The target was a JAB domain-containing protein, with this sequence: MHIKSEIYKKIMDSQNTCPPETGGILGGQNEIITVEHFDRGMQTDRMCSYIPNIKELNDVIKQWQMKTISFMGIYHTHFWSVETLSEADKRYIDKILENMPLEFKRLYFPIVVMPDKKMVCYIAEQMQGKLVITKEKLIVD

The starting design was an 81-residue minibinder: QRVKEASKNFKDYDSFEKALDKLEEEERKRIREEADDDDDDDEDDFYAYIVRGRINGKNYFGLLIFNGKGEVVFQLIIKVQ

Backbone model:
């Protein structure tokens, strides 16, 4: 996953809760993440889950499209140094990829690992009707 | 039903957005009316609804994903090829 260094820093500086989980959306051009938008998430009774503030995020994605910036994925935090996607995370990702148009069958789902403040990069692809999630190298430009 | 899909021609982008907002309201009510009060794990069940729109020769794709409690957990409106 290629990400601009200023965007990587902005993401890592925005995550200050422990709990609740927070997240945001990723956008870019030419397979490089060049923008992000932080999202505190919807208030829930569940301290270890992130539910995006969908209407705000969709407005951001609309503005990105007007600037030829493509939606590229969703990041969220995990606590207690958990570096892996949960089964609930995988079901959510599967439902997204299953229903996305062909141009969007490859999306990034990074985890910001707390309290360590490091990013573990996952790419999700639908291949032959199945979800494939691969851990990818982070490249900060 | 976990996936629903519709296709329509729209006058403009605002009409497409309003159609998606109306769909959100209708499906949220339907999911909440059909949900059993005893099913506490509905948050892990997902329902998807797709709206494809054509506006002045340009193709748009709308996706809504609800959980089993009728909460919107993902929404995307994008221009497609």

Every structure here was predicted, and every binding outcome was inferred from those models rather than measured.

The first round made the binder swaps p.Phe74Val and p.Lys79Ser, and the result ranked lower than the start. Binder Phe74 had rested against target Phe71, Ile74, Tyr92 and Ile96, whereas valine reached only the last two. Binder Ser79 kept the backbone hydrogen bond to target Gln65 and added another, so an underfilled hydrophobic patch seemed the likelier cause. Neither swap was kept.

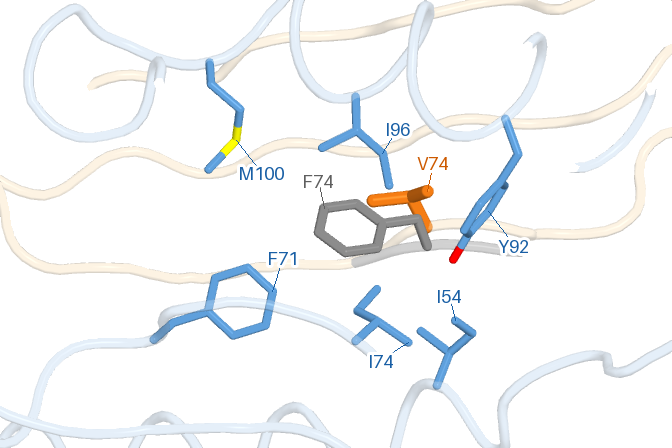
The p.Phe74Val swap, old side chain gray and new orange, with target Ile54, Phe71, Ile74, Tyr92, Ile96 and Met100 in blue. The close-ups each come from a single predicted structure, whose polar contacts are dashed; the text follows the consensus of the predictions, so the two can differ.

With p.Asp36Glu and p.Val80Ile, the design ranked about level with the start, which stayed in place. Binder position 36 had no lasting target contact with either acid. Binder Ile80 still touched target Pro101 but, unlike valine, missed Glu103, at no evident cost.

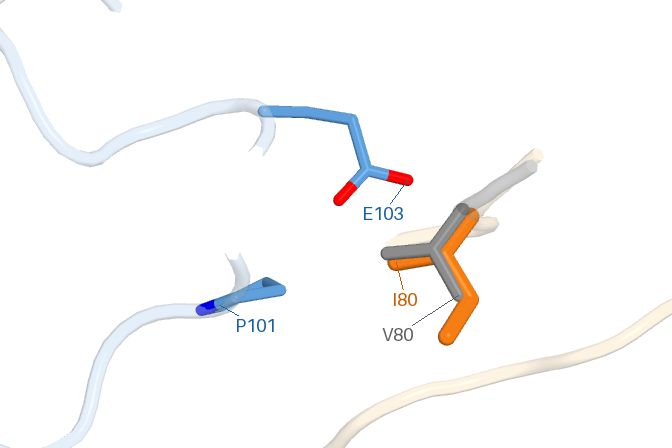
The p.Val80Ile swap beside target Pro101 and Glu103.

Round three tried p.Glu17Leu and p.Glu24Tyr, ranked lower and was discarded. On the binder's helix, Glu17 had formed a salt bridge with target Lys62, and Glu24 with target Lys55. Neither replacement held a steady contact. Losing those charge pairs probably outweighed the relief of removing an acid near target Asp59.

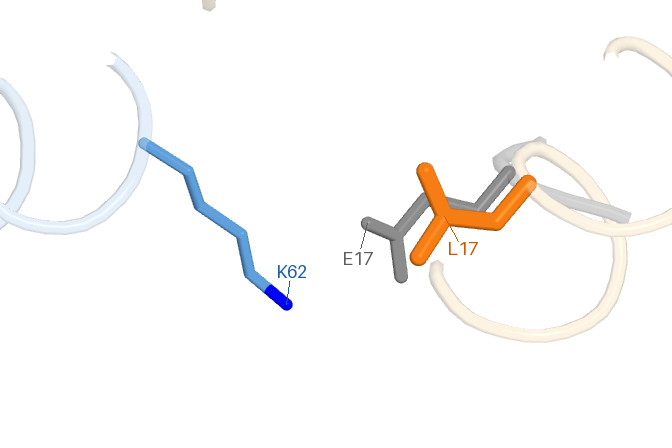
The p.Glu17Leu swap with target Lys62.

Combining p.Glu17Trp, p.Ile65Glu and p.Val72Tyr ranked far lower than the start. Binder Trp17 lay against target Asn58 and Lys62 but could form no salt bridge, and binder Tyr72 only grazed target Ile54. Binder Glu65 traded packing against target Lys95 and Ile96 for a hydrogen bond to Asn99. A charge in that nonpolar contact may have been costly, though no swap was isolated, and all were dropped.

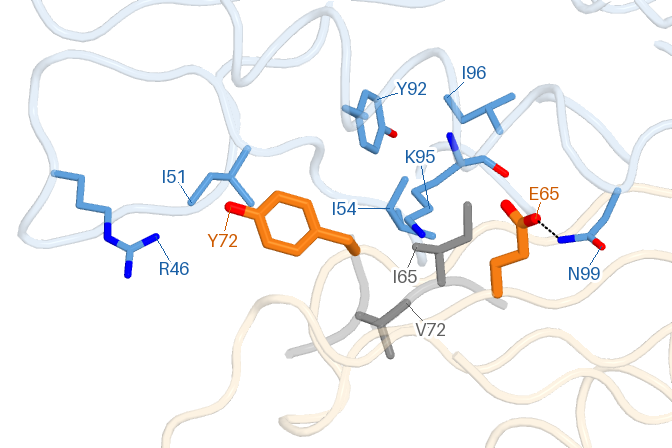
The p.Val72Tyr and p.Ile65Glu swaps among target residues including Ile54, Lys95, Ile96 and Asn99.

Next came p.Arg32Lys and p.Ile77Pro, which also ranked far lower and were rejected. Binder position 32 made no steady target contact. The backbone of binder Ile77 had hydrogen-bonded to target Asn58 and Gln65, while proline merely leaned on Asn58 and Lys62. Proline lacks an amide hydrogen and fits strands poorly, so it plausibly disturbed the binder's fourth strand.

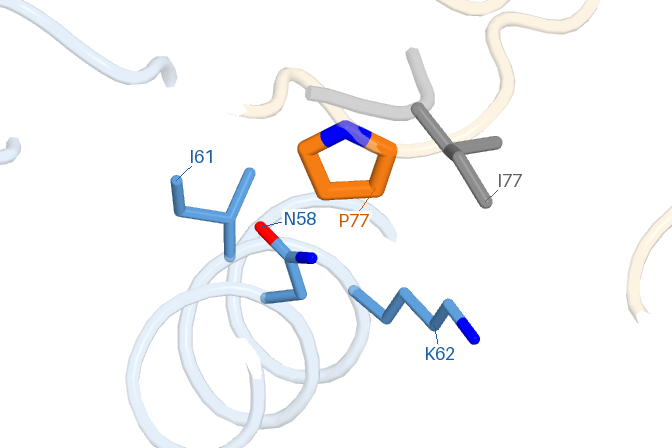
The p.Ile77Pro swap near target Asn58, Ile61 and Lys62.

In round six, p.Ile65Val, p.Val73Asp and p.Val80His ranked lower, leaving the start as the best design so far. Binder Val65 no longer reached target Ile96. Binder Asp73 kept its backbone bond to target Tyr92 but exchanged packing there for a salt bridge to Lys95, and binder His80 left target Pro101 while hydrogen-bonding to Glu103. The new polar contacts apparently did not repay the lost packing.

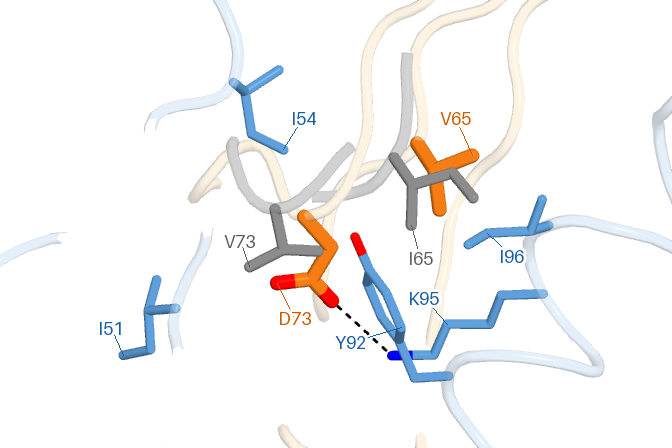
The p.Val73Asp and p.Ile65Val swaps with target Ile51, Ile54, Tyr92, Lys95 and Ile96.

The pair p.Glu71Gln and p.Gln75Met left the ranking essentially unchanged and was not adopted. Binder position 71 only brushed target Ile51 either way, and binder Met75 covered target Ile54 and Asn58 much as glutamine had.

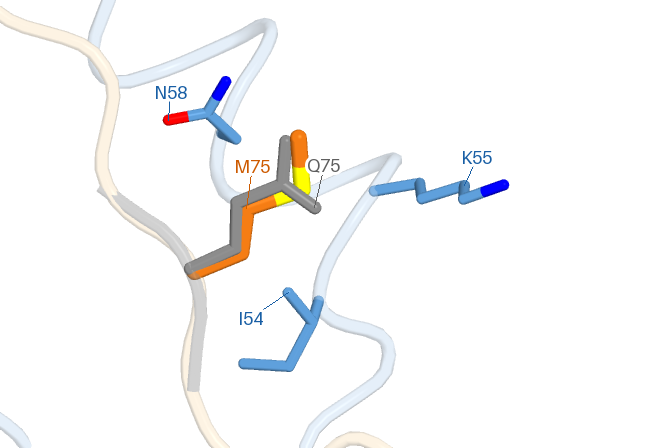
The p.Gln75Met swap beside target Ile54, Lys55 and Asn58.

Round eight combined p.Val72Tyr, p.Gln75Met and p.Ile77Thr, ranked higher and became the best design so far. Binder Tyr72 and Met75 both extended their packing to target Lys55. Binder Thr77 lost the backbone bond to target Gln65 but kept the one to Asn58, to which its hydroxyl added a hydrogen bond. Tyrosine and methionine had each appeared earlier without a gain, making threonine a plausible but unproven contributor.

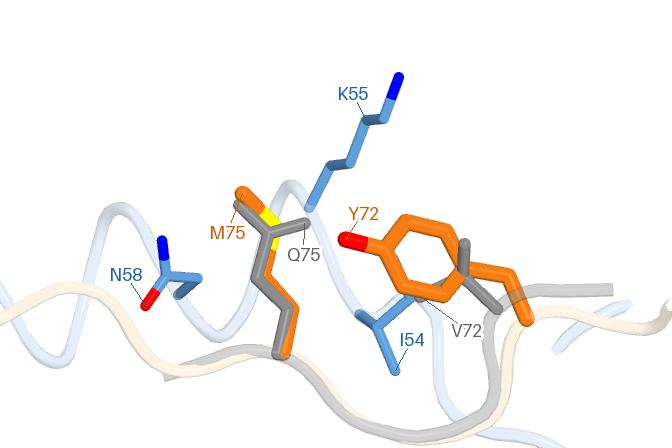
The p.Gln75Met and p.Val72Tyr swaps with target Ile54, Lys55 and Asn58.

On that background, p.Lys4Glu and p.Asp12Ser ranked about the same and were left behind. Neither binder position engaged the target consistently, before or after.

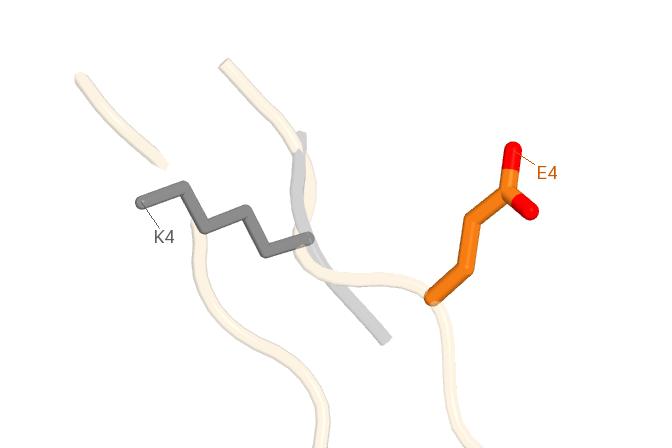
The p.Lys4Glu swap, with the old binder overlaid on the new pose and no target residue near enough to draw.

Round ten introduced p.Tyr72Leu and p.Leu76Val, and the design ranked higher, so both were carried forward. Binder Leu72 retained contact with target Ile54 and Lys55, suggesting that no ring was needed. Binder Val76 kept target Met100 but lost Ile61, while binder Asp44 gained packing against target Arg91. The contacts did not clearly explain the gain, although valine's preference for strands may have helped.

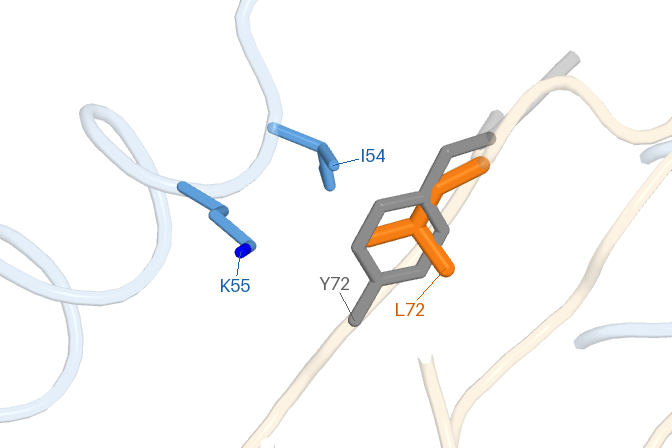
The p.Tyr72Leu swap next to target Ile54 and Lys55.

Together, p.Glu24Asp, p.Glu71Asn and p.Ile78Leu ranked on a par with the best design so far and were not retained. Binder Asp24 preserved the salt bridge to target Lys55, and binder Leu78 stayed on target Pro101 and Phe104 while leaving Gln65. Binder Glu71 had by now paired with target Arg46, and asparagine gave that up without apparent penalty.

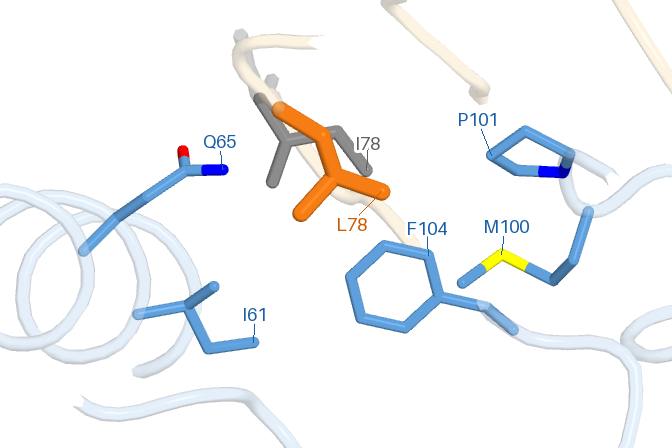
The p.Ile78Leu swap among target Ile61, Gln65, Met100, Pro101 and Phe104.

Round twelve, with p.Met75Gln, p.Val76Leu and p.Thr77Leu, ranked lower and was set aside. Binder Gln75 kept methionine's partners, and binder Leu76 regained target Ile61, though binder Leu63 lost target Met100. Binder Leu77 held the backbone bond to target Asn58 but had no hydroxyl to offer it. That loss, the bulkier residue at binder position 76, or both could have been responsible.

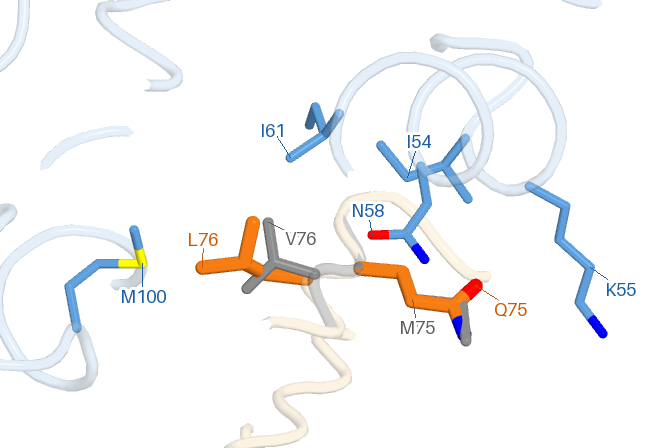
The p.Met75Gln and p.Val76Leu swaps with target Ile54, Lys55, Asn58, Ile61 and Met100.

The swaps p.Met75Arg and p.Thr77Ile likewise ranked lower and were dropped. Binder Ile77 recovered the backbone bond to target Gln65 but lost the side-chain bond to Asn58. Binder Arg75 touched only target Ile54, and the salt bridge from binder Glu24 to target Lys55 disappeared. A positive charge near that lysine may have compounded the loss of threonine.

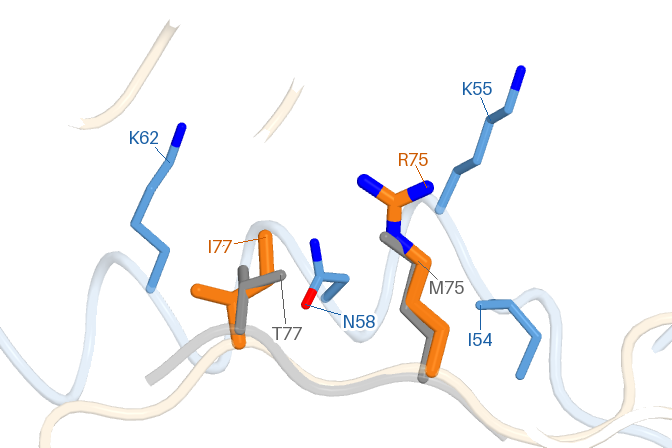
The p.Met75Arg and p.Thr77Ile swaps near target Ile54, Lys55, Asn58 and Lys62.

After p.Asp44Gln and p.Lys79Ser, the ranking hardly moved, and neither was kept. Binder Gln44 replaced the salt bridge to target Arg91 with a hydrogen bond and touched Ala88. Binder Ser79 again added a bond to target Gln65. Its apparent harmlessness here strengthened the suspicion that losing binder Phe74 had caused the first round's decline.

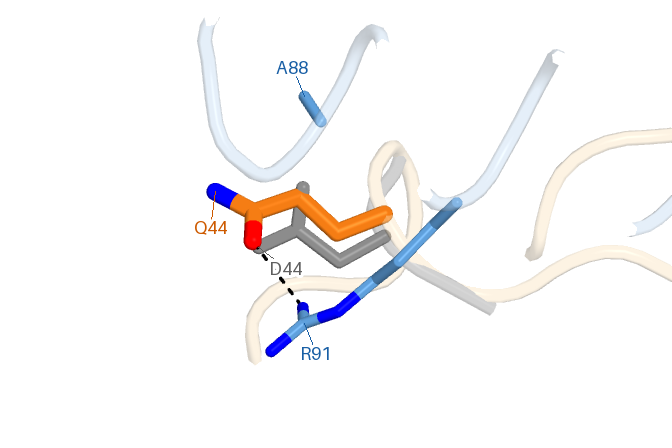
The p.Asp44Gln swap beside target Ala88 and Arg91.

Round fifteen brought p.Arg2Ile, p.Tyr47Asp and p.Glu71Asp, which roughly tied with the best design so far and did not replace it. Binder positions 2 and 47 only skimmed target Lys95 in either form. The shorter binder Asp71 lost the salt bridge to target Arg46, another sign that this pairing was dispensable.

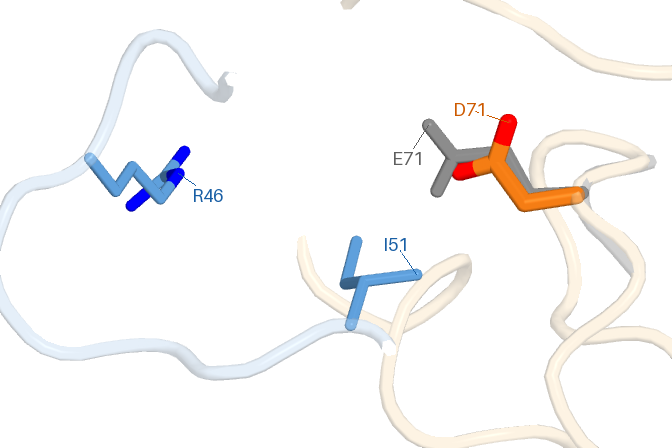
The p.Glu71Asp swap with target Arg46 and Ile51.

A design carrying p.Val73Met and p.Lys79Leu also ranked about level and went no further. Binder Met73 reached target Ile51 and Pro52 in addition to Tyr92, with no evident benefit. The backbone bonds to target Tyr92 and Gln65 both survived, which may explain why these side chains could change.

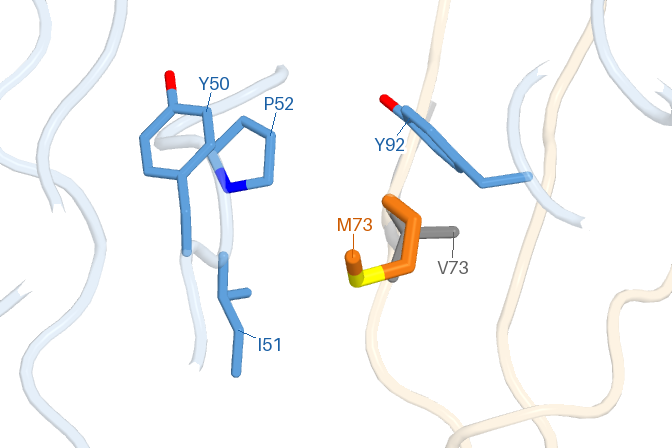
The p.Val73Met swap among target Tyr50, Ile51, Pro52 and Tyr92.

In round seventeen, p.Lys8Leu, p.Glu71Asn and p.Met75Gln made no clear difference to the ranking and were not taken up. Binder Leu8 and Asn71 had no stable target partner. Binder Gln75 stayed on target Asn58 and exchanged packing against Ile54 for a hydrogen bond to Lys55. Since glutamine was tolerated here, round twelve's decline more likely arose at binder position 76 or 77.

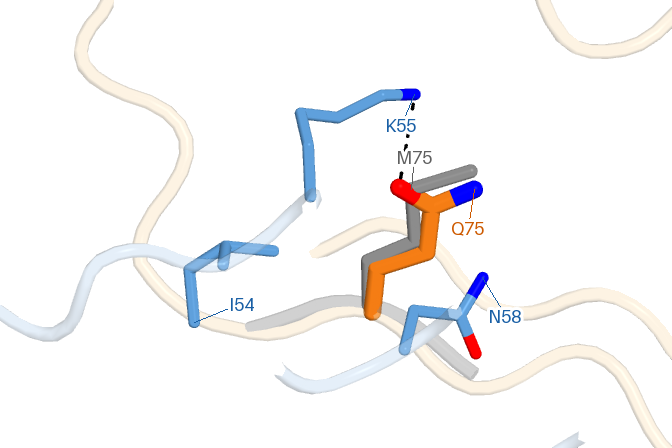
The p.Met75Gln swap near target Ile54, Lys55 and Asn58.

The best design overall came from round ten and differed from the start by p.Val72Leu, p.Gln75Met, p.Leu76Val and p.Ile77Thr. It ranked far higher than the start, with a confidently predicted interface: QRVKEASKNFKDYDSFEKALDKLEEEERKRIREEADDDDDDDEDDFYAYIVRGRINGKNYFGLLIFNGKGELVFMVTIKVQ

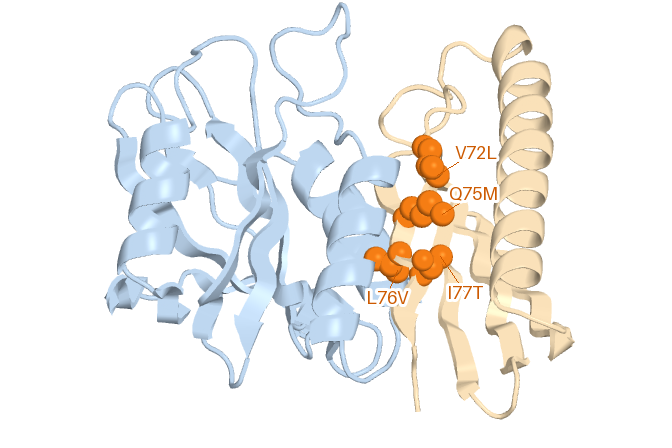
The whole final complex, with the target pale blue, the binder pale orange and side chains that differ from the start as orange spheres.

Overall, the predictions favored a binder whose fourth strand made backbone hydrogen bonds from positions 73, 77 and 79 to target Tyr92, Asn58 and Gln65, respectively. They favored a large hydrophobic residue, phenylalanine, at binder position 74, supported by nonpolar side chains at 65, 73 and 78. The preferred combination also had leucine at 72, compact valine at 76 and hydrogen-bonding threonine at 77, although none was tested alone, while 75 accepted methionine or glutamine. Binder Phe46, Phe61 and Leu63 added packing but were never varied. Beside this core, acids at binder positions 17 and 24 suited target Lys62 and Lys55.

The changes to avoid, judging from combinations with weaker predicted binding, were proline at binder position 77 or loss of its hydroxyl, smaller side chains at 65 or 74, acids at 65 or 73, arginine at 75, and removal of the helix's salt bridges to the target.